# Interface chemistry of a minibinder for the Lj965 prophage protein

The target was the Lj965 prophage protein from Leuconostoc.

Target sequence: MSNQQLFTQLKQLAKLVEGNSVTVPAFSKESRTLLKDKATRNSKFDLIINKKGHRNKDIFSLVIMSSNYPDKIMMRLDYSGSSHKGVETPHVHIFDEQHDFGSKAISLQNLSSIMINQYMDALTWFLKENSVDMSGVQIQETIV

Starting minibinder sequence: MKLSDITPEHKAYIRLLLRRFRGGDVEEVLDAFSIAESNYPESDEDLDELEEYFEELAEEVDAEIEREERQ

Predicted starting complex, target first:
Amino acid sequence: MSNQQLFTQLKQLAKLVEGNSVTVPAFSKESRTLLKDKATRNSKFDLIINKKGHRNKDIFSLVIMSSNYPDKIMMRLDYSGSSHKGVETPHVHIFDEQHDFGSKAISLQNLSSIMINQYMDALTWFLKENSVDMSGVQIQETIV
Amino acid sequence: MKLSDITPEHKAYIRLLLRRFRGGDVEEVLDAFSIAESNYPESDEDLDELEEYFEELAEEVDAEIEREERQ
Repeated sequence: MSNQQLFTQLKQLAKLVEGNSVTVPAFSKESRTLLKDKATRNSKFDLIINKKGHRNKDIFSLVIMSSNYPDKIMMRLDYSGSSHKGVETPHVHIFDEQHDFGSKAISLQNLSSIMINQYMDALTWFLKENSVDMSGVQIQETIV
Repeated sequence: MKLSDITPEHKAYIRLLLRRFRGGDVEEVLDAFSIAESNYPESDEDLDELEEYFEELAEEVDAEIEREERQ
């Protein structure tokens, strides 16, 4: 199976949020939420929401990973932070061969059919784009 | 994360990322690695050491690719 075929299969697998809750972390923290393949339960994914910054300040990134993907990271959405080669945040890195394994950024608004006005719009897009079933899922914000 | 935390398995994954990010910044690879491992540099000194190590690996990977392309 090619990298591109594997990526497409993993991206399209229907996924459930374990515990029906996603936590947006406090400043300078991260959260990790387990997602499970709805049909087989043999595939595990991690949803990571990361606000840990280095040297250069606040970042707000969303990442989906799969233990079944050799590159582990499948997609990263940077909601805020520095531009990447002229592409302003919010932007998306897609870690398949077609997108040079995440080395290119694409403006989120060019990928989203809805207007992205706040981070919740981006998080919703990101989860749906990766086939996450949002029924009954609560998104909890950490205020500190 | 410190340089001493890097295992041989970690090194293999870093090298995979470096091959994928040809011509990219080692900072991006380090960031991806930190996220994947849930382990982040805690000081600028630790970050500097890790970046130097990733640069060394990037040079090794580049040399490997050049040898492959001459074949």

All structures and binding effects described here, however plausible, were computed rather than measured.

## The loops and the end of the second helix

The first step was F21L/D31E/S38D/L47D, and with these edits installed the design was predicted to be an inferior binder. Leu21 stayed against the target's Gly102 and Ser103 but, unlike Phe21, did not reach its Phe95. Glu31 lost the salt bridge that Asp31 had made with target Arg76. Asp38 paired with target Arg32 but placed a negative charge beside target Glu30, while Asp47 gained a hydrogen bond to target His54 and a salt bridge to target Arg55. The new pairings apparently did not offset the losses, although no single edit could be blamed. The starting design remained the parent sequence.

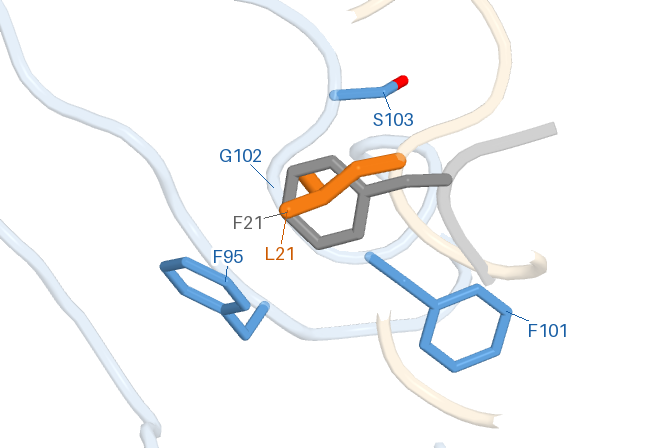
The F21L edit beside target Phe95, Phe101, Gly102 and Ser103, with the old side chain in gray, the new one in orange and target residues in blue. Only one of the repeated predictions is pictured each time, with dashes for its possible hydrogen bonds; the text goes by what most predictions agree on, which may be fewer bonds.

In the second step, P8E/E37Y/S38G/N39D boosted predicted affinity for the target. Tyr37 lay against target Lys72, replacing the salt bridge made by Glu37, and Gly38 gave up the serine's hydrogen bonds to target Glu30 and Arg32. Binder positions 8 and 39 made no lasting contact before or after. An aromatic ring can cover the hydrocarbon stem of a lysine, and glycine can relax a tight turn, but neither explanation was isolated here. All four edits entered the parent sequence.

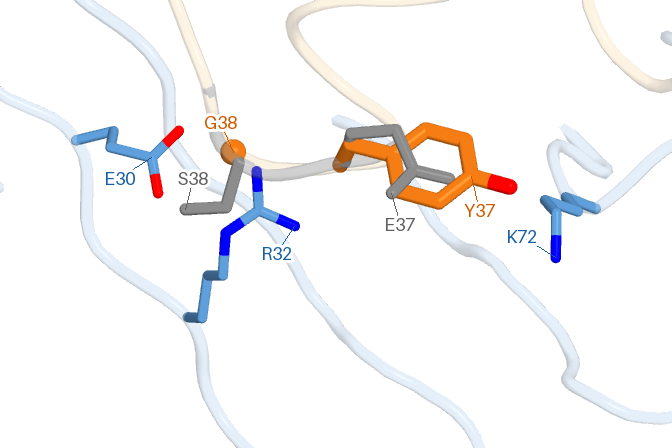
The S38G and E37Y edits with target Glu30, Arg32 and Lys72.

## Around target Asp71 and Lys72

Next to the new parent sequence, the Y13F variant bound the target less well in the prediction. Tyr13, on the binder's first helix, had hydrogen-bonded to the backbone of target Asp71 and rested against both that residue and Lys72. Phenylalanine retained only the lysine contact, and the binder's Tyr37 also came away from that lysine. Because the edit removed just a hydroxyl, that group probably anchored the ring to the target loop. Tyr13 was retained.

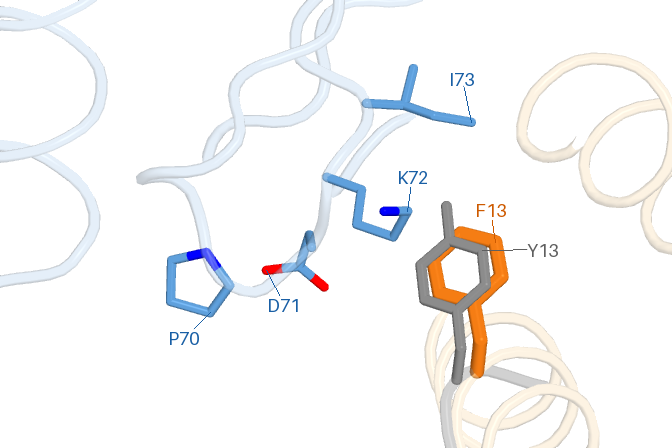
The Y13F edit with target Pro70, Asp71, Lys72 and Ile73.

With Y37L installed, the design was again modelled as a poorer binder. Leucine at the end of the second helix lost the tyrosine's contact with target Lys72 and only grazed target Arg32, although the binder's Ala36 settled against target Met65. A branched aliphatic side chain seemed unable to substitute for the longer, flat ring, and the edit was dropped.

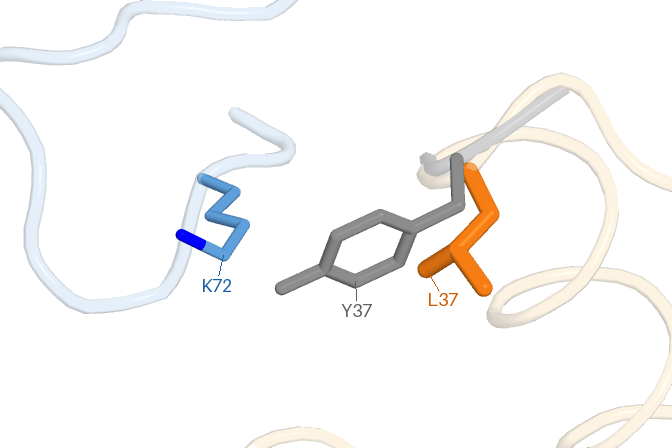
The Y37L edit beside target Lys72.

The A36F edit, one residue earlier in the same helix, severely compromised predicted affinity. Ala36 had only brushed the target's Arg32, Met65 and Lys72. Phenylalanine pressed against the latter two, and its backbone hydrogen-bonded to the arginine, but the binder's Tyr37 lost its hold on the lysine. The bulky ring may have crowded its neighbours, though the contacts alone did not explain so large a penalty. Alanine stayed.

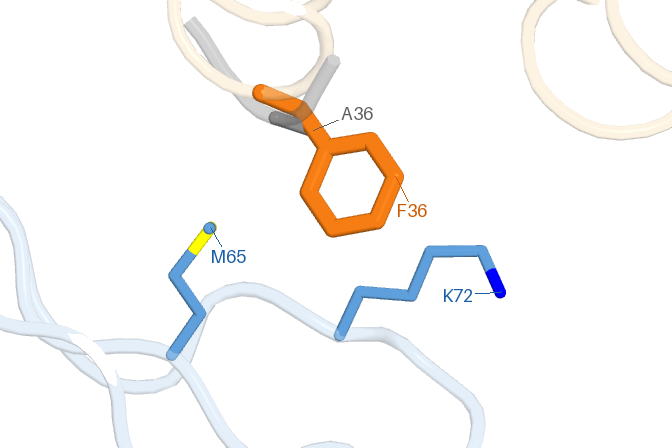
The A36F edit with target Met65 and Lys72.

## Facing target Arg55 and Arg76

Compared with the parent sequence, the D48R variant was predicted to bind about equally well. Asp48, on the binder's third helix, had formed a salt bridge with target Arg55, whereas arginine found no stable partner. The binder's Glu27 paired with that target arginine instead, which may explain why a charge reversal cost so little. The edit was not carried forward.

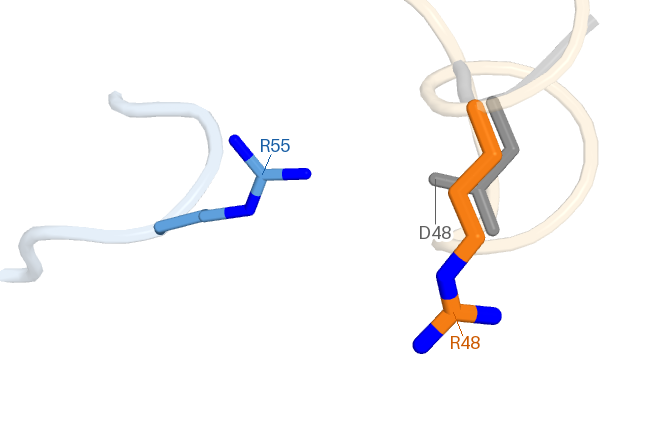
The D48R edit beside target Arg55.

With A32P/E59R installed, the design emerged from the prediction as a superior binder. Ala32, on the second helix, had lightly touched target Ile73, and proline skimmed both that residue and target Arg76. Position 59, on the third helix, remained out of contact. Elsewhere, Ala36 regained target Met65 while Tyr37 left target Lys72. These small shifts did not account for the gain, and neither edit could be credited alone. Both joined the parent sequence.

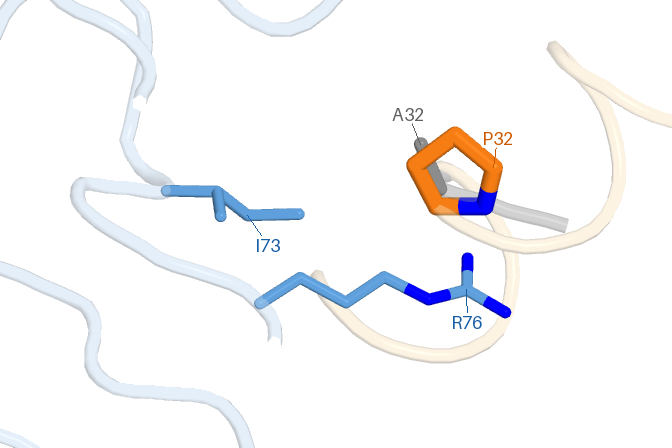
The A32P edit with target Ile73 and Arg76.

## The first helix and its neighbours

The Y13Q/R20Y/E28Y/S34Y edits greatly compromised computed affinity. In the parent sequence, Tyr13 had hydrogen-bonded to the backbone of target Asp71, and Arg20 had paired with that aspartate's side chain while lying against target Phe101. On the second helix, Glu28 had grazed target His84 and Ser34 had hydrogen-bonded to target His54. The variant could not be placed reliably on the target, so its contacts were unknown. Removing both polar partners of the aspartate was a plausible but unproven cause, and the set was discarded.

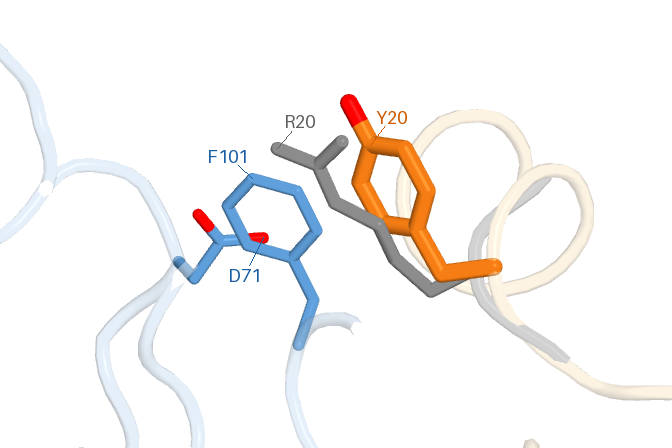
The R20Y edit near target Asp71 and Phe101, with the variant laid onto the pose of the parent sequence.

Relative to the parent sequence, the L16K variant was expected to bind the target more weakly. Leu16, on the first helix, had rested against target Asp71, and lysine turned this contact into a salt bridge. Tyr13 and Tyr37 gained contacts with the same target loop, but Asp31 lost its salt bridge to target Arg76 and Ala36 left target Met65. The new ion pair may have come at the expense of the second helix's fit, and leucine was kept.

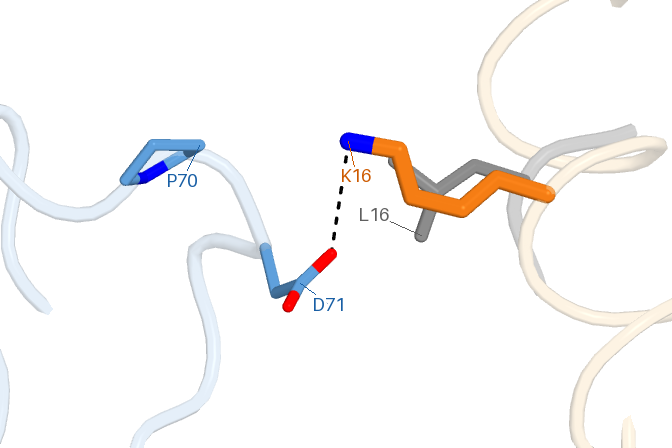
The L16K edit with target Pro70 and Asp71.

With L16Y installed instead, the design was predicted to be a far inferior binder. Tyrosine extended the leucine's contact to target Pro70 and added a hydrogen bond to target Asp71, yet the bridge between binder Asp31 and target Arg76 disappeared again. Both replacements thus gained a local polar interaction while losing the same one elsewhere, suggesting that longer side chains here shifted the binder on the target. The parent sequence was unchanged.

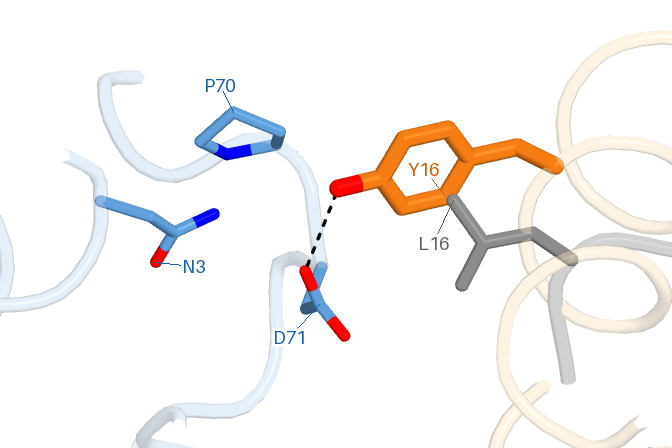
The L16Y edit with target Asn3, Pro70 and Asp71.

## Near target Ile73 and Phe95

The P32N edit boosted modelled affinity for the target. Where proline had made only glancing contact, Asn32 sat against target Ile73 and hydrogen-bonded to target Arg76. Tyr37 returned to target Lys72 and Tyr40 settled against target Glu30, although Asp31 and Ser34 lost hydrogen bonds to target His54. A small amide is well suited to accept a hydrogen bond from arginine, and removing proline may also have eased the second helix. Asn32 became part of the parent sequence.

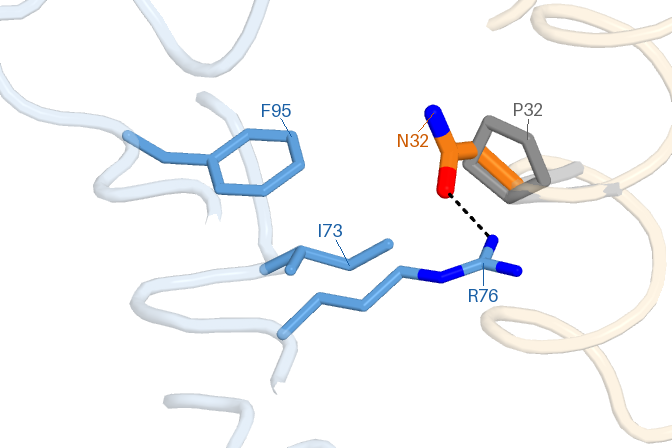
The P32N edit with target Ile73, Arg76 and Phe95.

Next to this parent sequence, the L16M/F21Y/A36K/L47N variant was computed to bind far worse. Met16 scarcely reached target Asp71. Tyr21 hydrogen-bonded to the backbone of target Phe101 but gave up the target's Phe95 and Gly102. Lys36 engaged the target no more than alanine had, and Asn47 kept target His54 while losing target Arg55. Both Tyr13 and Tyr37 also left target Lys72. The penalty probably reflected this widespread loosening, and none of the edits was kept.

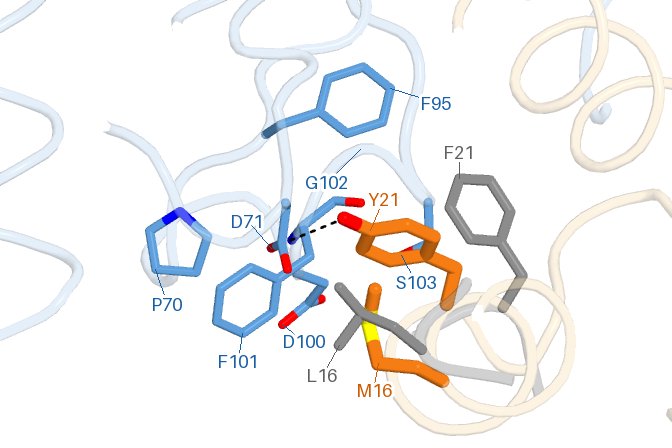
The F21Y and L16M edits with target residues including Asp71, Phe95, Phe101, Gly102 and Ser103.

## Outer surfaces and interface side chains across the helices

With K11R/E45D installed, the design was predicted to be a roughly equivalent binder. Neither position 11 on the first helix nor position 45 on the third held a persistent contact with the target, before or after. Both edits also preserved charge, consistent with the neutral outcome, and they were not adopted.

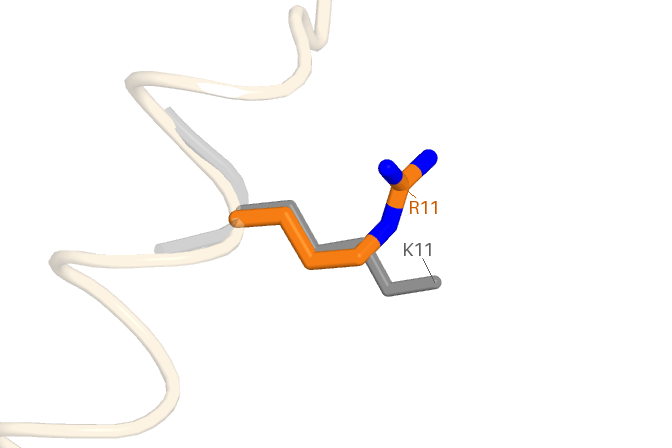
The K11R edit, with no target residue near enough to be drawn.

The L16G/D31E/L47M/E51R edits sharply compromised predicted affinity. Gly16 had no side chain to lay against target Asp71. On the third helix, Met47 retained target His54 but not Arg55, and Arg51 lost the salt bridge that Glu51 had made with that same arginine. Glu31 kept the bridge to target Arg76, unlike in the first step. Losses at the aspartate and at target Arg55, along with glycine's tendency to destabilize helices, were plausible causes but could not be separated. The variant was set aside.

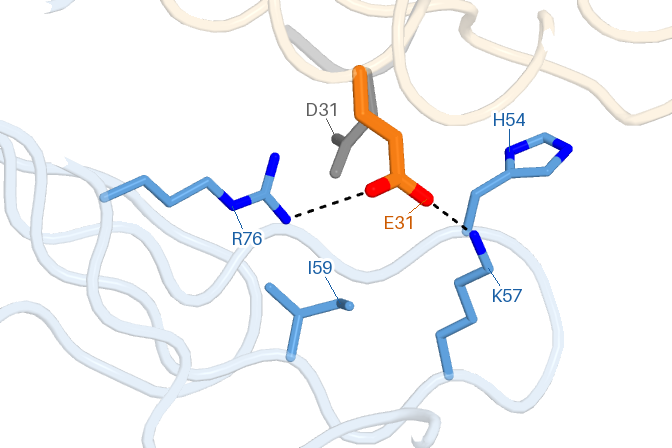
The D31E edit with target His54, Lys57, Ile59 and Arg76.

Beside the parent sequence, the variant carrying E45D alone was expected to bind about equally well. The shorter acid, like the glutamate, had no regular contact with the target, in agreement with the earlier paired edit. Glu45 remained.

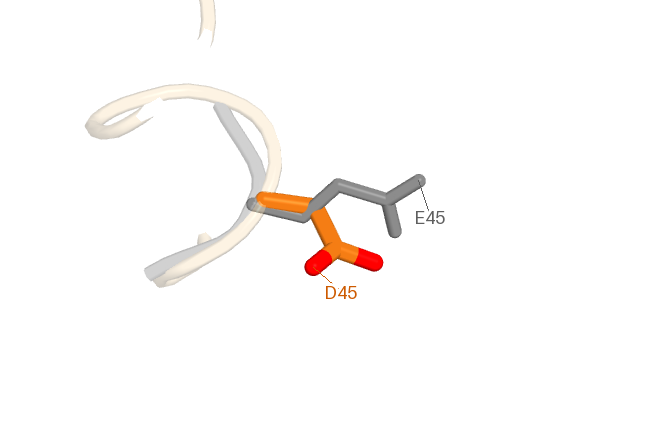
The E45D edit, with no target residue close enough to appear.

With Y13E/L30F installed, the design was modelled as a much poorer binder. Glu13 formed a salt bridge with target Lys72 but lost the tyrosine's hydrogen bond and close fit to target Asp71. On the second helix, Phe30 only skimmed target His54, against which Leu30 had rested. The binder's Leu16, Tyr37 and Pro41 also lost their contacts. The result agreed with Y13F in favoring tyrosine, although L30F may have contributed, and neither edit was retained.

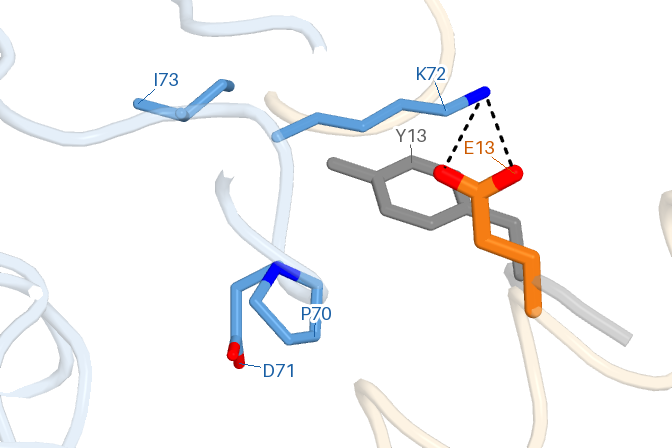
The Y13E edit with target Pro70, Asp71, Lys72 and Ile73.

## The interface as a whole

The best design was the one obtained at the P32N step, which differed from the start by P8E/A32N/E37Y/S38G/N39D/E59R. It was predicted to bind far better than the starting design, and its interface was modelled with confidence.

Final minibinder sequence: MKLSDITEEHKAYIRLLLRRFRGGDVEEVLDNFSIAYGDYPESDEDLDELEEYFEELAREVDAEIEREERQ

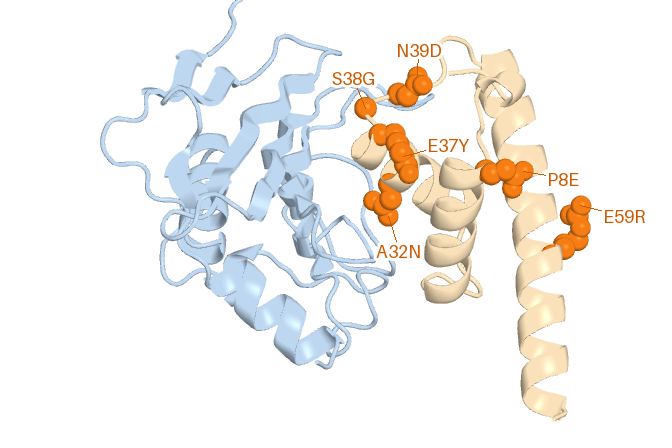
The final complex, with the target in pale blue, the binder in pale orange and side chains that differ from the start as orange spheres.

The predictions favored a binder that surrounded the target's Asp71 and Lys72 with tyrosines at positions 13 and 37, leucine at 16 and arginine at 20. At target Arg76 they favored an acid at binder position 31 next to a small amide at 32. Single edits supported the choices at 13, 16, 32 and 37, and alanine over a bulky ring at 36. Evidence was less direct for Phe21 against target Phe95, and for Leu30, Leu47 and Glu51 around target His54 and Arg55. The binder's Ile35, against target Ile48 and Val63, and its Tyr40, hydrogen-bonded to target Glu30 and Asn50, also carried the interface but were never varied.

Conservative edits at binder positions 11 and 45 were tolerated, as was charge reversal at 48. The predictions disfavored removing the hydroxyl at 13, placing lysine or tyrosine at 16, adding bulk at 36 and exchanging the ring at 37 for leucine. More generally, they favored preserving the fit across the whole interface over adding a salt bridge or hydrogen bond that disturbed it.